# An antibody Fv against the PH domain of human docking protein 3

A tryptophan on a β-strand marks this site on the PH domain of human docking protein 3, with hydrophobic neighbours and charged residues around it. The binder was an antibody Fv. All structures and binding effects here were computed, not measured.

Target: PIKDGILYQQHVKFGKKCWRKVWALLYAGGPSGVARLESWEVRDGGLGAAGDRSAGPGRRGERRVIRLADCVSVLPADGESCPRDTGAFLLTTTERSHLLAAQHRQAWMGPICQLAF

Starting Fv: VH: EVQLQESGPSLVKPSQTLSLTCSVTGDSRSLDFLSWIRKFPGNKLEYMGYIDFDGDTYYHPSLKSRISITRDTSKNQYYLQLNSVTTEDTATYYCASVNGTVWGAGTTVTVSS VL: DIVLTQSPATLSVTPGDSVSLSCRASQSVDKFLHWYQQKSHESPRLLIKYATSLESGIPSRFSGSGSGTDFTLSINSVETEDFGMYFCQQFDPGLSTFGGGTKLEIK

In silico complex, binder last:
């Protein structure tokens, strides 16, 4: 990957907007696959309660993939409430919008734009 | 670019608290997590834990009762505190980025009376 | 805990030989495995990230393969500066472990 690190992804749970911490990988495309943004939820495992969540501390959630060929726009989202010391940006694909936040949003937005457009 | 450097005592007595500092220079926005790792005599590496940029911590279960990882964002410093040390805590201690791209030089700590 | 088992523990070779170092995980770590080199009195140096991606500045004679539980670091035509310790690391945000290491030494 050409970039990795923490992103926050907005998620709606029980009608409320929440921020989910993910570990994200950005690929330029090549032998490993198409240009894409992969992410995994960073999880704190609870004692005993497996349910539909990952077991134990450090266990990753399922892989999520956004193909950059599907991206329509990447824009700053300056009016959004976001985690402390982050900036939000909106990544829109042909199927849905993804509201994301990063400690250094331009370090993500720039390469994503370059690869998508 | 970012650089990491550990500092602290090289000798600590058993039952005391080991306190180390990791100083960050350069563009600290390239760090998402700051990890502490130690290397025992005999070349065994142990991941001790991390603190991320928003202050969340994780600690190795074997250390959880004795370890504290904290930060001072105004000084660009991260801290490791390990309580109640024994000779088995003798090791070289490193701070590093979680993706492994940046490591400090390491600081050797001996626990001995 | 995910246990990483590295083999062999020691590998004695002549410069110019090609070698493979093994890292086996007790459960799947997907592609979340890194390889490091550590020479005496130095910090670990990242060689391979995410099982197969060569880190910038690392010679192309190093390569990584595998996913899931079975991983290999290959060195094509070992050079004298390559002798030292090699470690694999699985990283899963929140918990990380290292293998026990393979010592690459001159025959």
């Amino acid at each position: 990957p050409i970039k990795d690190g923490i992103l926050y992804q907005q998620h709606v749970k029980f009608g409320k907007k929440c921020w989910r911490k993910v570990w994200a990988l950005l690929y330029a495309g090549g032998p490993s696959g198409v240009a894409r943004l992969e992410s995994w939820e960073v999880r704190d495992g609870g004692l005993g309660a497996a349910g539909d969540r990952s077991a134990g501390p450090g266990r990753r959630g399922e892989r999520r993939v956004i193909r950059l060929a599907d991206c329509v726009s990447v824009l700053p989202a300056d009016g959004e409430s976001c985690p402390r010391d982050t900036g939000a940006f909106l990544l829109t694909t042909t199927e849905r919008s993804h509201l994301l936040a990063a400690q250094h949003r331009q370090a993500w937005m720039g390469p994503i734009c370059q690869l998508a457009f | 670019e970012v650089q990491l450097q550990e500092s602290g005592p090289s000798l600590v007595k058993p039952s005391q608290t080991l306190s180390l500092t990791c100083s960050v220079t350069g563009d600290s926005r390239s760090l998402d997590f700051l990890s502490w790792i130690r290397k025992f005599p005999g070349n065994k590496l142990e991941y001790m834990g991390y603190i991320d940029f928003d202050g969340d911590t994780y600690y190795h279960p074997s250390l959880k009762s004795r370890i504290s990882i904290t930060r001072d964002t105004s000084k660009n410093q991260y801290y490791l505190q390990l309580n109640s040390v024994t000779t088995e805590d003798t090791a070289t201690y490193y701070c590093a980025s979680v993706n492994g791209t940046v490591w400090g030089a390491g600081t050797t700590v001996t626990v001995s009376s | 805990d995910i246990v990483l088992t590295q083999s062999p523990a020691t590998l004695s070779v002549t410069p110019g030989d090609s070698v493979s170092l093994s890292c086996r995980a007790s459960q799947s770590v997907d592609k979340f495995l890194h390889w490091y080199q550590q020479k005496s009195h130095e910090s670990p140096r990242l060689l391979i990230k995410y099982a197969t991606s060569l880190e910038s500045g690392i010679p192309s004679r190093f390569s990584g393969s595998g996913s899931g539980t079975d991983f290999t670091l290959s060195i094509n035509s070992v050079e004298t500066e390559d002798f030292g310790m090699y470690f694999c690391q699985q990283f899963d945000p929140g918990l990380s472990t290292f293998g026990g290491g393979t010592k690459l030494e001159i025959k």

The prefixes H: and L: mark the heavy and light chains, each numbered sequentially rather than by an antibody scheme; target residues have no prefix. Both chains packed against the tryptophan, Trp23. The starting Fv was the first working design.

## Round 1: H:S30T

H:Ser30, in CDR-H1, had no steady target contact. Of the working design and the H:S30T variant, neither was predicted to bind better. Threonine made no steady contact either, so its extra methyl probably had nothing to engage.

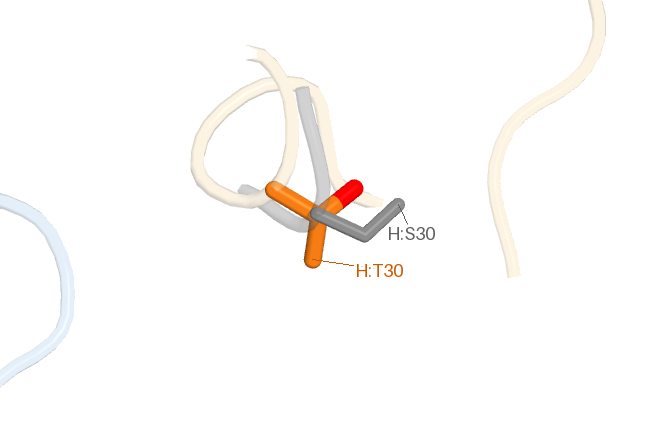
H:S30T, with no target residue close enough to draw; close-ups show old side chains in gray, new ones in orange and target residues in blue. Dashes in these pictures mark polar contacts in a single prediction; the description keeps to bonds found in a majority of the models.

## Round 2: H:D52I/H:D54N

Both CDR-H2 aspartates formed salt bridges with Lys21, and H:Asp54 also hydrogen-bonded to Tyr8. Replacing them had no clear effect on predicted binding. In a shifted pose, H:Ile52 packed on Ile6, H:Asn54 kept the Tyr8 bond and H:Tyr58 bonded to Lys21. These contacts may have offset the lost salt bridges and some lost CDR-H1 contacts.

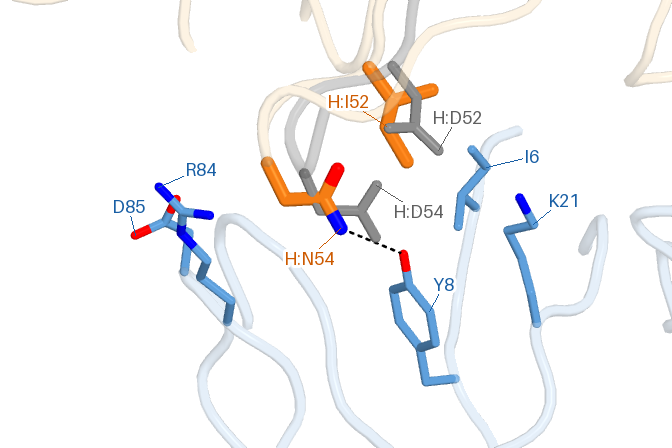
H:D52I/H:D54N with Ile6, Tyr8, Lys21, Arg84 and Asp85.

## Round 3: L:Y50H

L:Tyr50, in CDR-L2, packed on Pro1, Asp4 and Leu25 and hydrogen-bonded to Asp4 and Trp23. L:Y50H made for a far worse predicted binder, with no reliable placement on the target. Histidine's shorter ring probably could not reach the partners of the tyrosine hydroxyl.

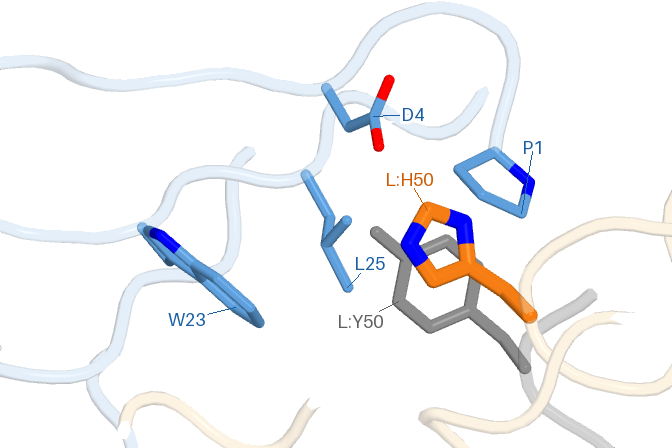
L:Y50H with Pro1, Asp4, Trp23 and Leu25.

## Round 4: L:Y50D

Aspartate replaced the same tyrosine, between Pro1, Asp4, Trp23 and Leu25. The variant was predicted to perform far worse than the working design, and its binding mode was uncertain. Losing the ring and placing a negative charge near Asp4 were both plausible costs.

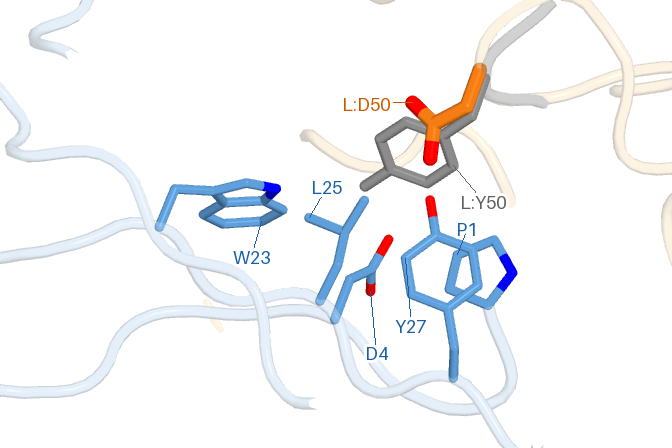
L:Y50D, overlaid on the earlier pose, with Pro1, Asp4, Trp23, Leu25 and Tyr27.

## Round 5: H:D56W/L:K49A

H:Asp56, in CDR-H2, formed a salt bridge with Lys21, while framework residue L:Lys49 grazed Pro1. Of the two designs, the better predicted binder was the working design, by far. The variant had no dependable pose. A bulky indole may have fitted poorly in place of the salt bridge, but the mutations were not tested apart.

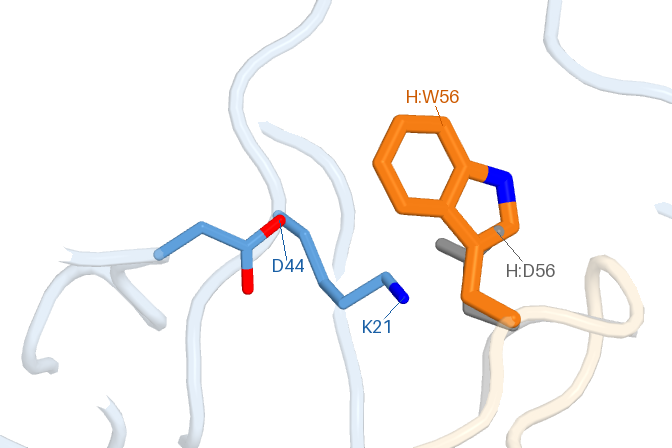
H:D56W, overlaid on the earlier pose, with Lys21 and Asp44.

## Round 6: H:Y58M

H:Tyr58, in CDR-H2, lacked a steady target contact. Introducing methionine left predicted binding about the same. It found no lasting partner, although the pose shifted and H:Asp32 gained a hydrogen bond to Gln103. This position seemed peripheral.

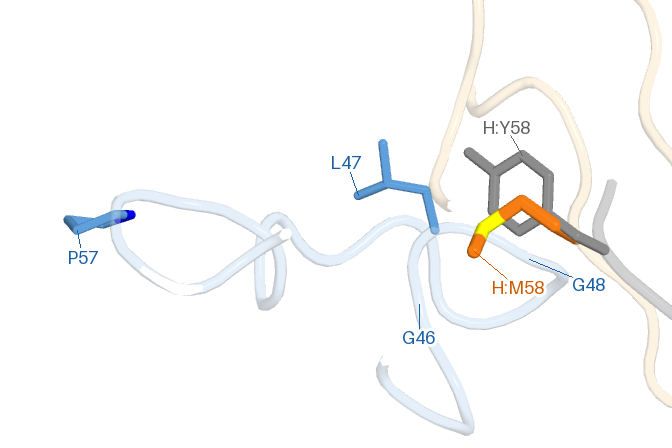
H:Y58M with Gly46, Leu47, Gly48 and Pro57.

## Round 7: H:N99K/L:F32I

H:Asn99, in CDR-H3, hydrogen-bonded to Asp4 and packed on Asp4 and Trp23; L:Phe32, in CDR-L1, lay against Trp40 and Arg60. The pair of mutations made for a much worse predicted binder that could not be placed with confidence. Lysine may have been too long despite its complementary charge, or isoleucine a poor substitute for a flat ring.

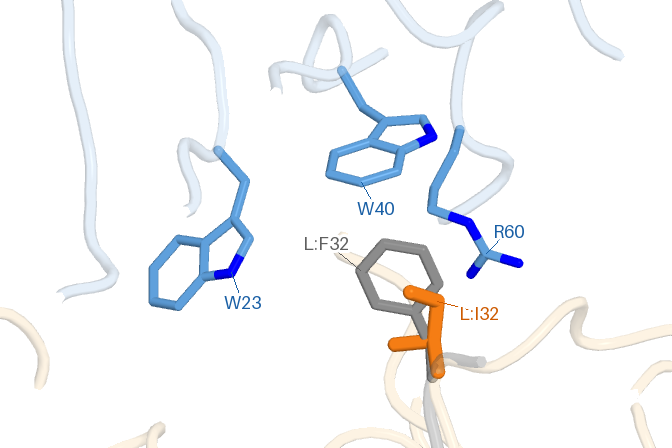
L:F32I, overlaid on the earlier pose, with Trp23, Trp40 and Arg60.

## Round 8: L:G94D/L:L95A

In CDR-L3, L:Gly94 had no steady contact and L:Leu95 brushed Gly58. The variant performed on par with the working design in the predictions. The pose shifted, L:Asp94 formed a salt bridge with Arg43, and L:Ala95 lost touch with the target. An ion pair on a loop may have earned little after the cost of shedding water.

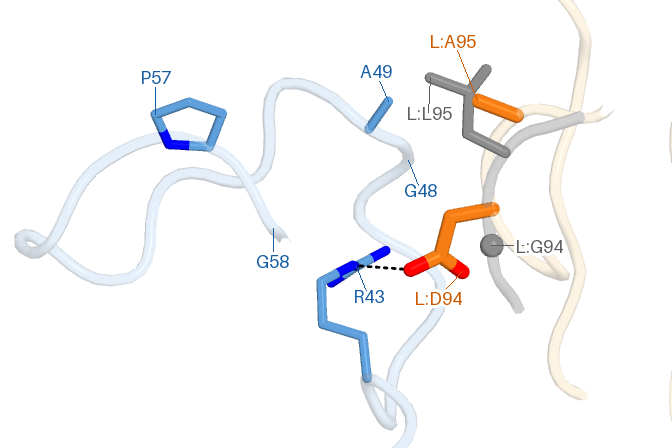
L:G94D/L:L95A with Arg43, Gly48, Ala49, Pro57 and Gly58.

## Round 9: L:S28T/L:V29Y

In CDR-L1, L:Ser28 lightly touched Arg60, and the backbone of L:Val29 hydrogen-bonded to it. Between the two designs, predicted binding favored the working design. Neither new residue held a steady contact. The bulky tyrosine may have moved the loop away from Arg60, though threonine could have contributed.

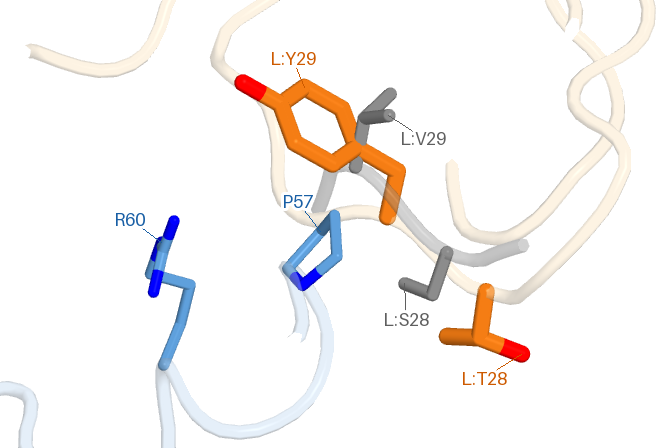
L:S28T/L:V29Y with Pro57 and Arg60.

## Round 10: H:L31G/L:S53Y

The backbone of H:Leu31, in CDR-H1, bonded to Gln103, and L:Ser53, in CDR-L2, just reached Pro1. Together the mutations had no appreciable effect on predicted binding. L:Tyr53 packed on Pro1 and Tyr27 and hydrogen-bonded to Ser32, while CDR-H1 lost the Gln103 bond and some packing on Gly5, Ile6 and Trp23. Gains and losses may have cancelled.

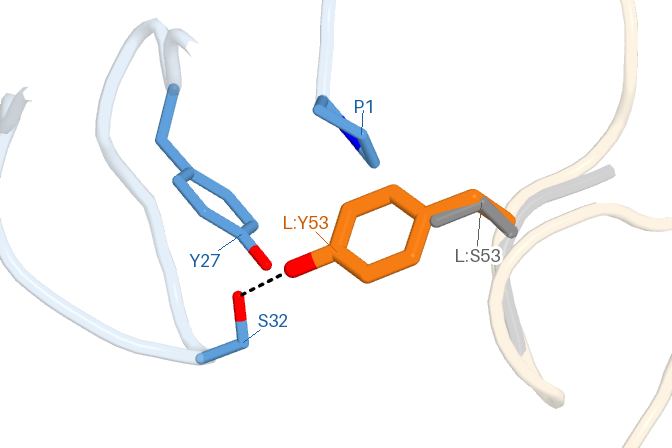
L:S53Y with Pro1, Tyr27 and Ser32.

## Round 11: H:F33L

H:Phe33, in CDR-H1, packed on Ile6 and Trp23. H:F33L made for a better predicted binder and became the working design. Leucine kept both partners, while neighbouring H:Asp32 gave up packing on Gly5 and bonded to Gln103. That bond had also appeared in round 6 without benefit, so a better fit of the smaller hydrophobic side chain seemed the likelier cause.

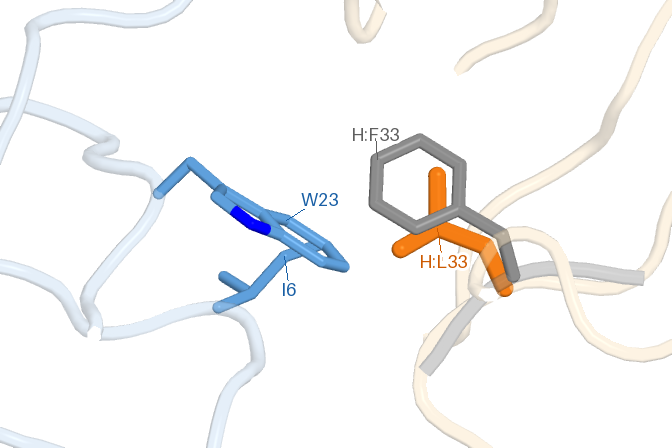
H:F33L with Ile6 and Trp23.

## Round 12: L:V29D/L:F91W

In the working design, L:Val29 only skimmed Arg60, and L:Phe91, in CDR-L3, only skimmed Trp23. The variant was predicted to perform better, and both mutations were carried forward. L:Asp29 formed a salt bridge with Arg60, and L:Trp91 packed on Trp23. Charge pairing and a broader aromatic face were both plausible gains, but neither was isolated.

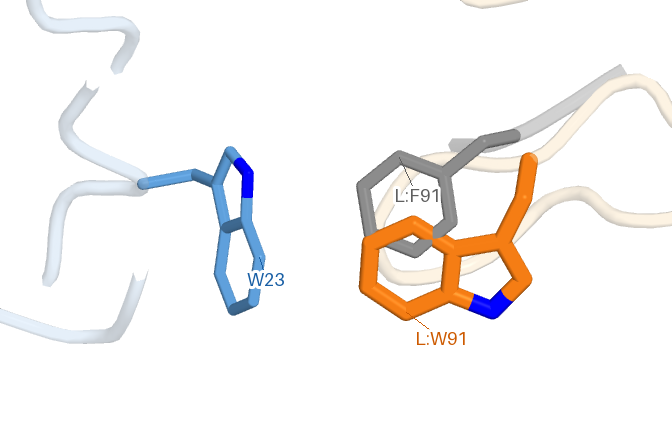
L:F91W with Trp23.

## Round 13: H:L33S/L:Y50K

H:Leu33 packed on Ile6 and Trp23, and L:Tyr50 retained its contacts with Pro1, Asp4, Trp23 and Leu25. Of the two designs, the working design was by far the better predicted binder. No trustworthy pose emerged for the variant. Removing hydrophobic surface and hydrogen bonding around Trp23 probably cost more than a lysine near Asp4 could repay.

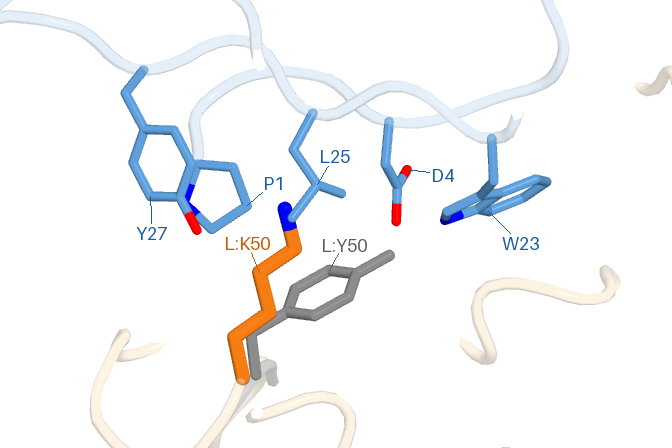
L:Y50K, overlaid on the earlier pose, with Pro1, Asp4, Trp23, Leu25 and Tyr27.

## Round 14: H:D54L

H:Asp54 packed on and hydrogen-bonded to Tyr8, and paired with Lys21. Introducing leucine left predicted binding essentially unchanged, so it was not kept. H:Leu54 packed on Tyr8, as did H:Phe53 again, perhaps compensating for the lost polar contacts.

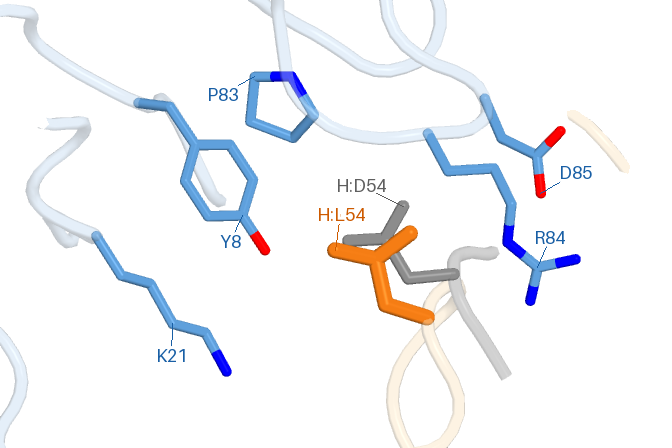
H:D54L with Tyr8, Lys21, Pro83, Arg84 and Asp85.

## Round 15: H:D54L/H:V98S

Leucine again replaced H:Asp54 beside Tyr8 and Lys21, while serine replaced H:Val98, which packed on Trp23 from CDR-H3. The combination made for a better predicted binder and became the working design. The pose shifted: H:Leu54 packed on Tyr8 and Arg84 and made a backbone hydrogen bond to Arg84, while H:Ser98 only grazed Trp23.

Since H:D54L alone had been neutral, the gain appeared to need H:V98S, by itself or in partnership. The smaller residue may have let the Fv settle differently, even though this brought H:Asp52 near Asp44 and H:Arg71 near Arg84, both like-charge pairs.

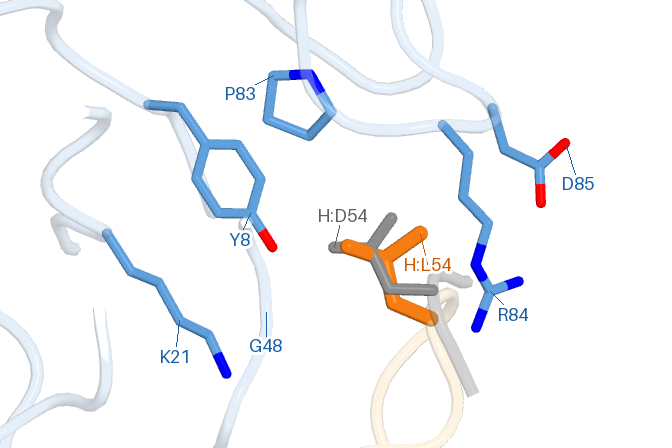
H:D54L with Tyr8, Lys21, Gly48, Pro83, Arg84 and Asp85.

## Round 16: H:R29E/L:D30E

H:Arg29, in CDR-H1, packed on His104, and L:Asp30, in CDR-L1, lightly touched Trp40. The variant was predicted to perform about as well as the working design. H:Glu29 left His104, and L:Glu30 merely brushed Trp40 and Arg60. The H:Leu33 packing and the salt bridge from H:Asp56 to Lys21 also disappeared, so the contacts did not explain the tie.

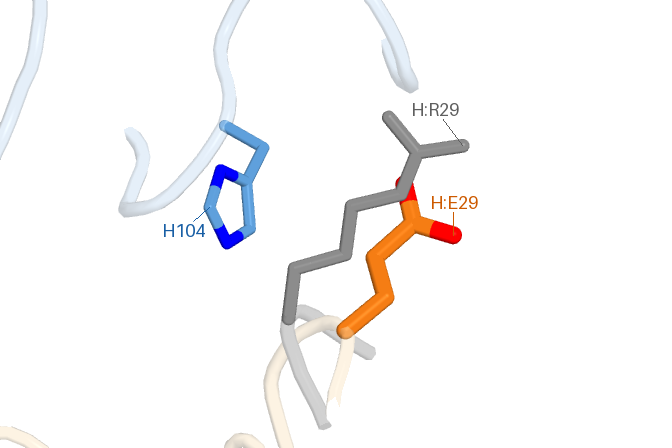
H:R29E with His104.

## Round 17: L:Y50R

L:Tyr50 still packed on Pro1, Asp4 and Leu25 and bonded to Asp4 and Trp23. Of the working design and the L:Y50R variant, the working design was predicted to bind far better. Arginine kept the Pro1 and Leu25 packing but lost the hydrogen bonds; H:Leu33 also lost its packing, and L:Lys31 its bond to Tyr27. As with the other replacements, the likely deficit was a rigid ring holding a hydroxyl in place.

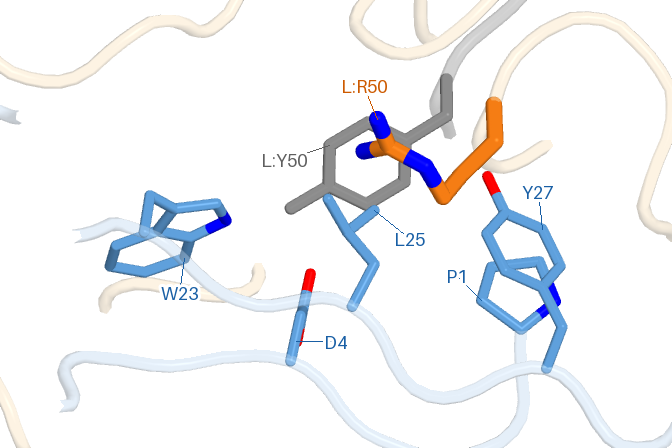
L:Y50R with Pro1, Asp4, Trp23, Leu25 and Tyr27.

## What this target wants from a binder

The best design came from round 15 and carried H:F33L/H:D54L/H:V98S/L:V29D/L:F91W. It was predicted to bind far better than the starting Fv, with a confidently modelled interface.

Final Fv: VH: EVQLQESGPSLVKPSQTLSLTCSVTGDSRSLDLLSWIRKFPGNKLEYMGYIDFLGDTYYHPSLKSRISITRDTSKNQYYLQLNSVTTEDTATYYCASSNGTVWGAGTTVTVSS VL: DIVLTQSPATLSVTPGDSVSLSCRASQSDDKFLHWYQQKSHESPRLLIKYATSLESGIPSRFSGSGSGTDFTLSINSVETEDFGMYFCQQWDPGLSTFGGGTKLEIK

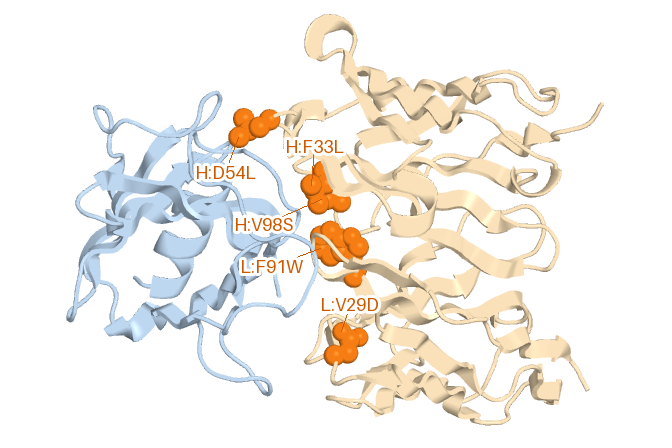
The final complex, with the target pale blue, the binder pale orange and side chains that differ from the start as orange spheres.

The predictions favored a fitted, largely hydrophobic surround for Trp23. L:Tyr50 supplied both a ring and hydrogen bonds, and leucine did better than phenylalanine at H:33, against Ile6 and Trp23. Tryptophan at L:91 was favored together with aspartate at L:29, although the latter's salt bridge was not evident in the final model. Leucine at H:54, against Tyr8 and Arg84, helped when joined by a small serine at H:98.

Around this centre, the final model kept H:Phe53 on Ile6 and Tyr8, L:Phe32 on Trp40 and H:Asn99 bonded to Asp4. H:Asp52 and H:Asp56 paired with Lys21, L:Asp92 with Arg60, and L:Lys31 with Glu38. Not all these contacts were tested, and some salt bridges to Lys21 seemed replaceable. Added contacts at the rim brought no net predicted gain in the combinations tried.

Above all, the predictions argued against histidine or a charged residue in place of L:Tyr50. They also disfavored H:D56W/L:K49A, H:N99K/L:F32I and, less sharply, L:S28T/L:V29Y, without showing which member of each pair was responsible.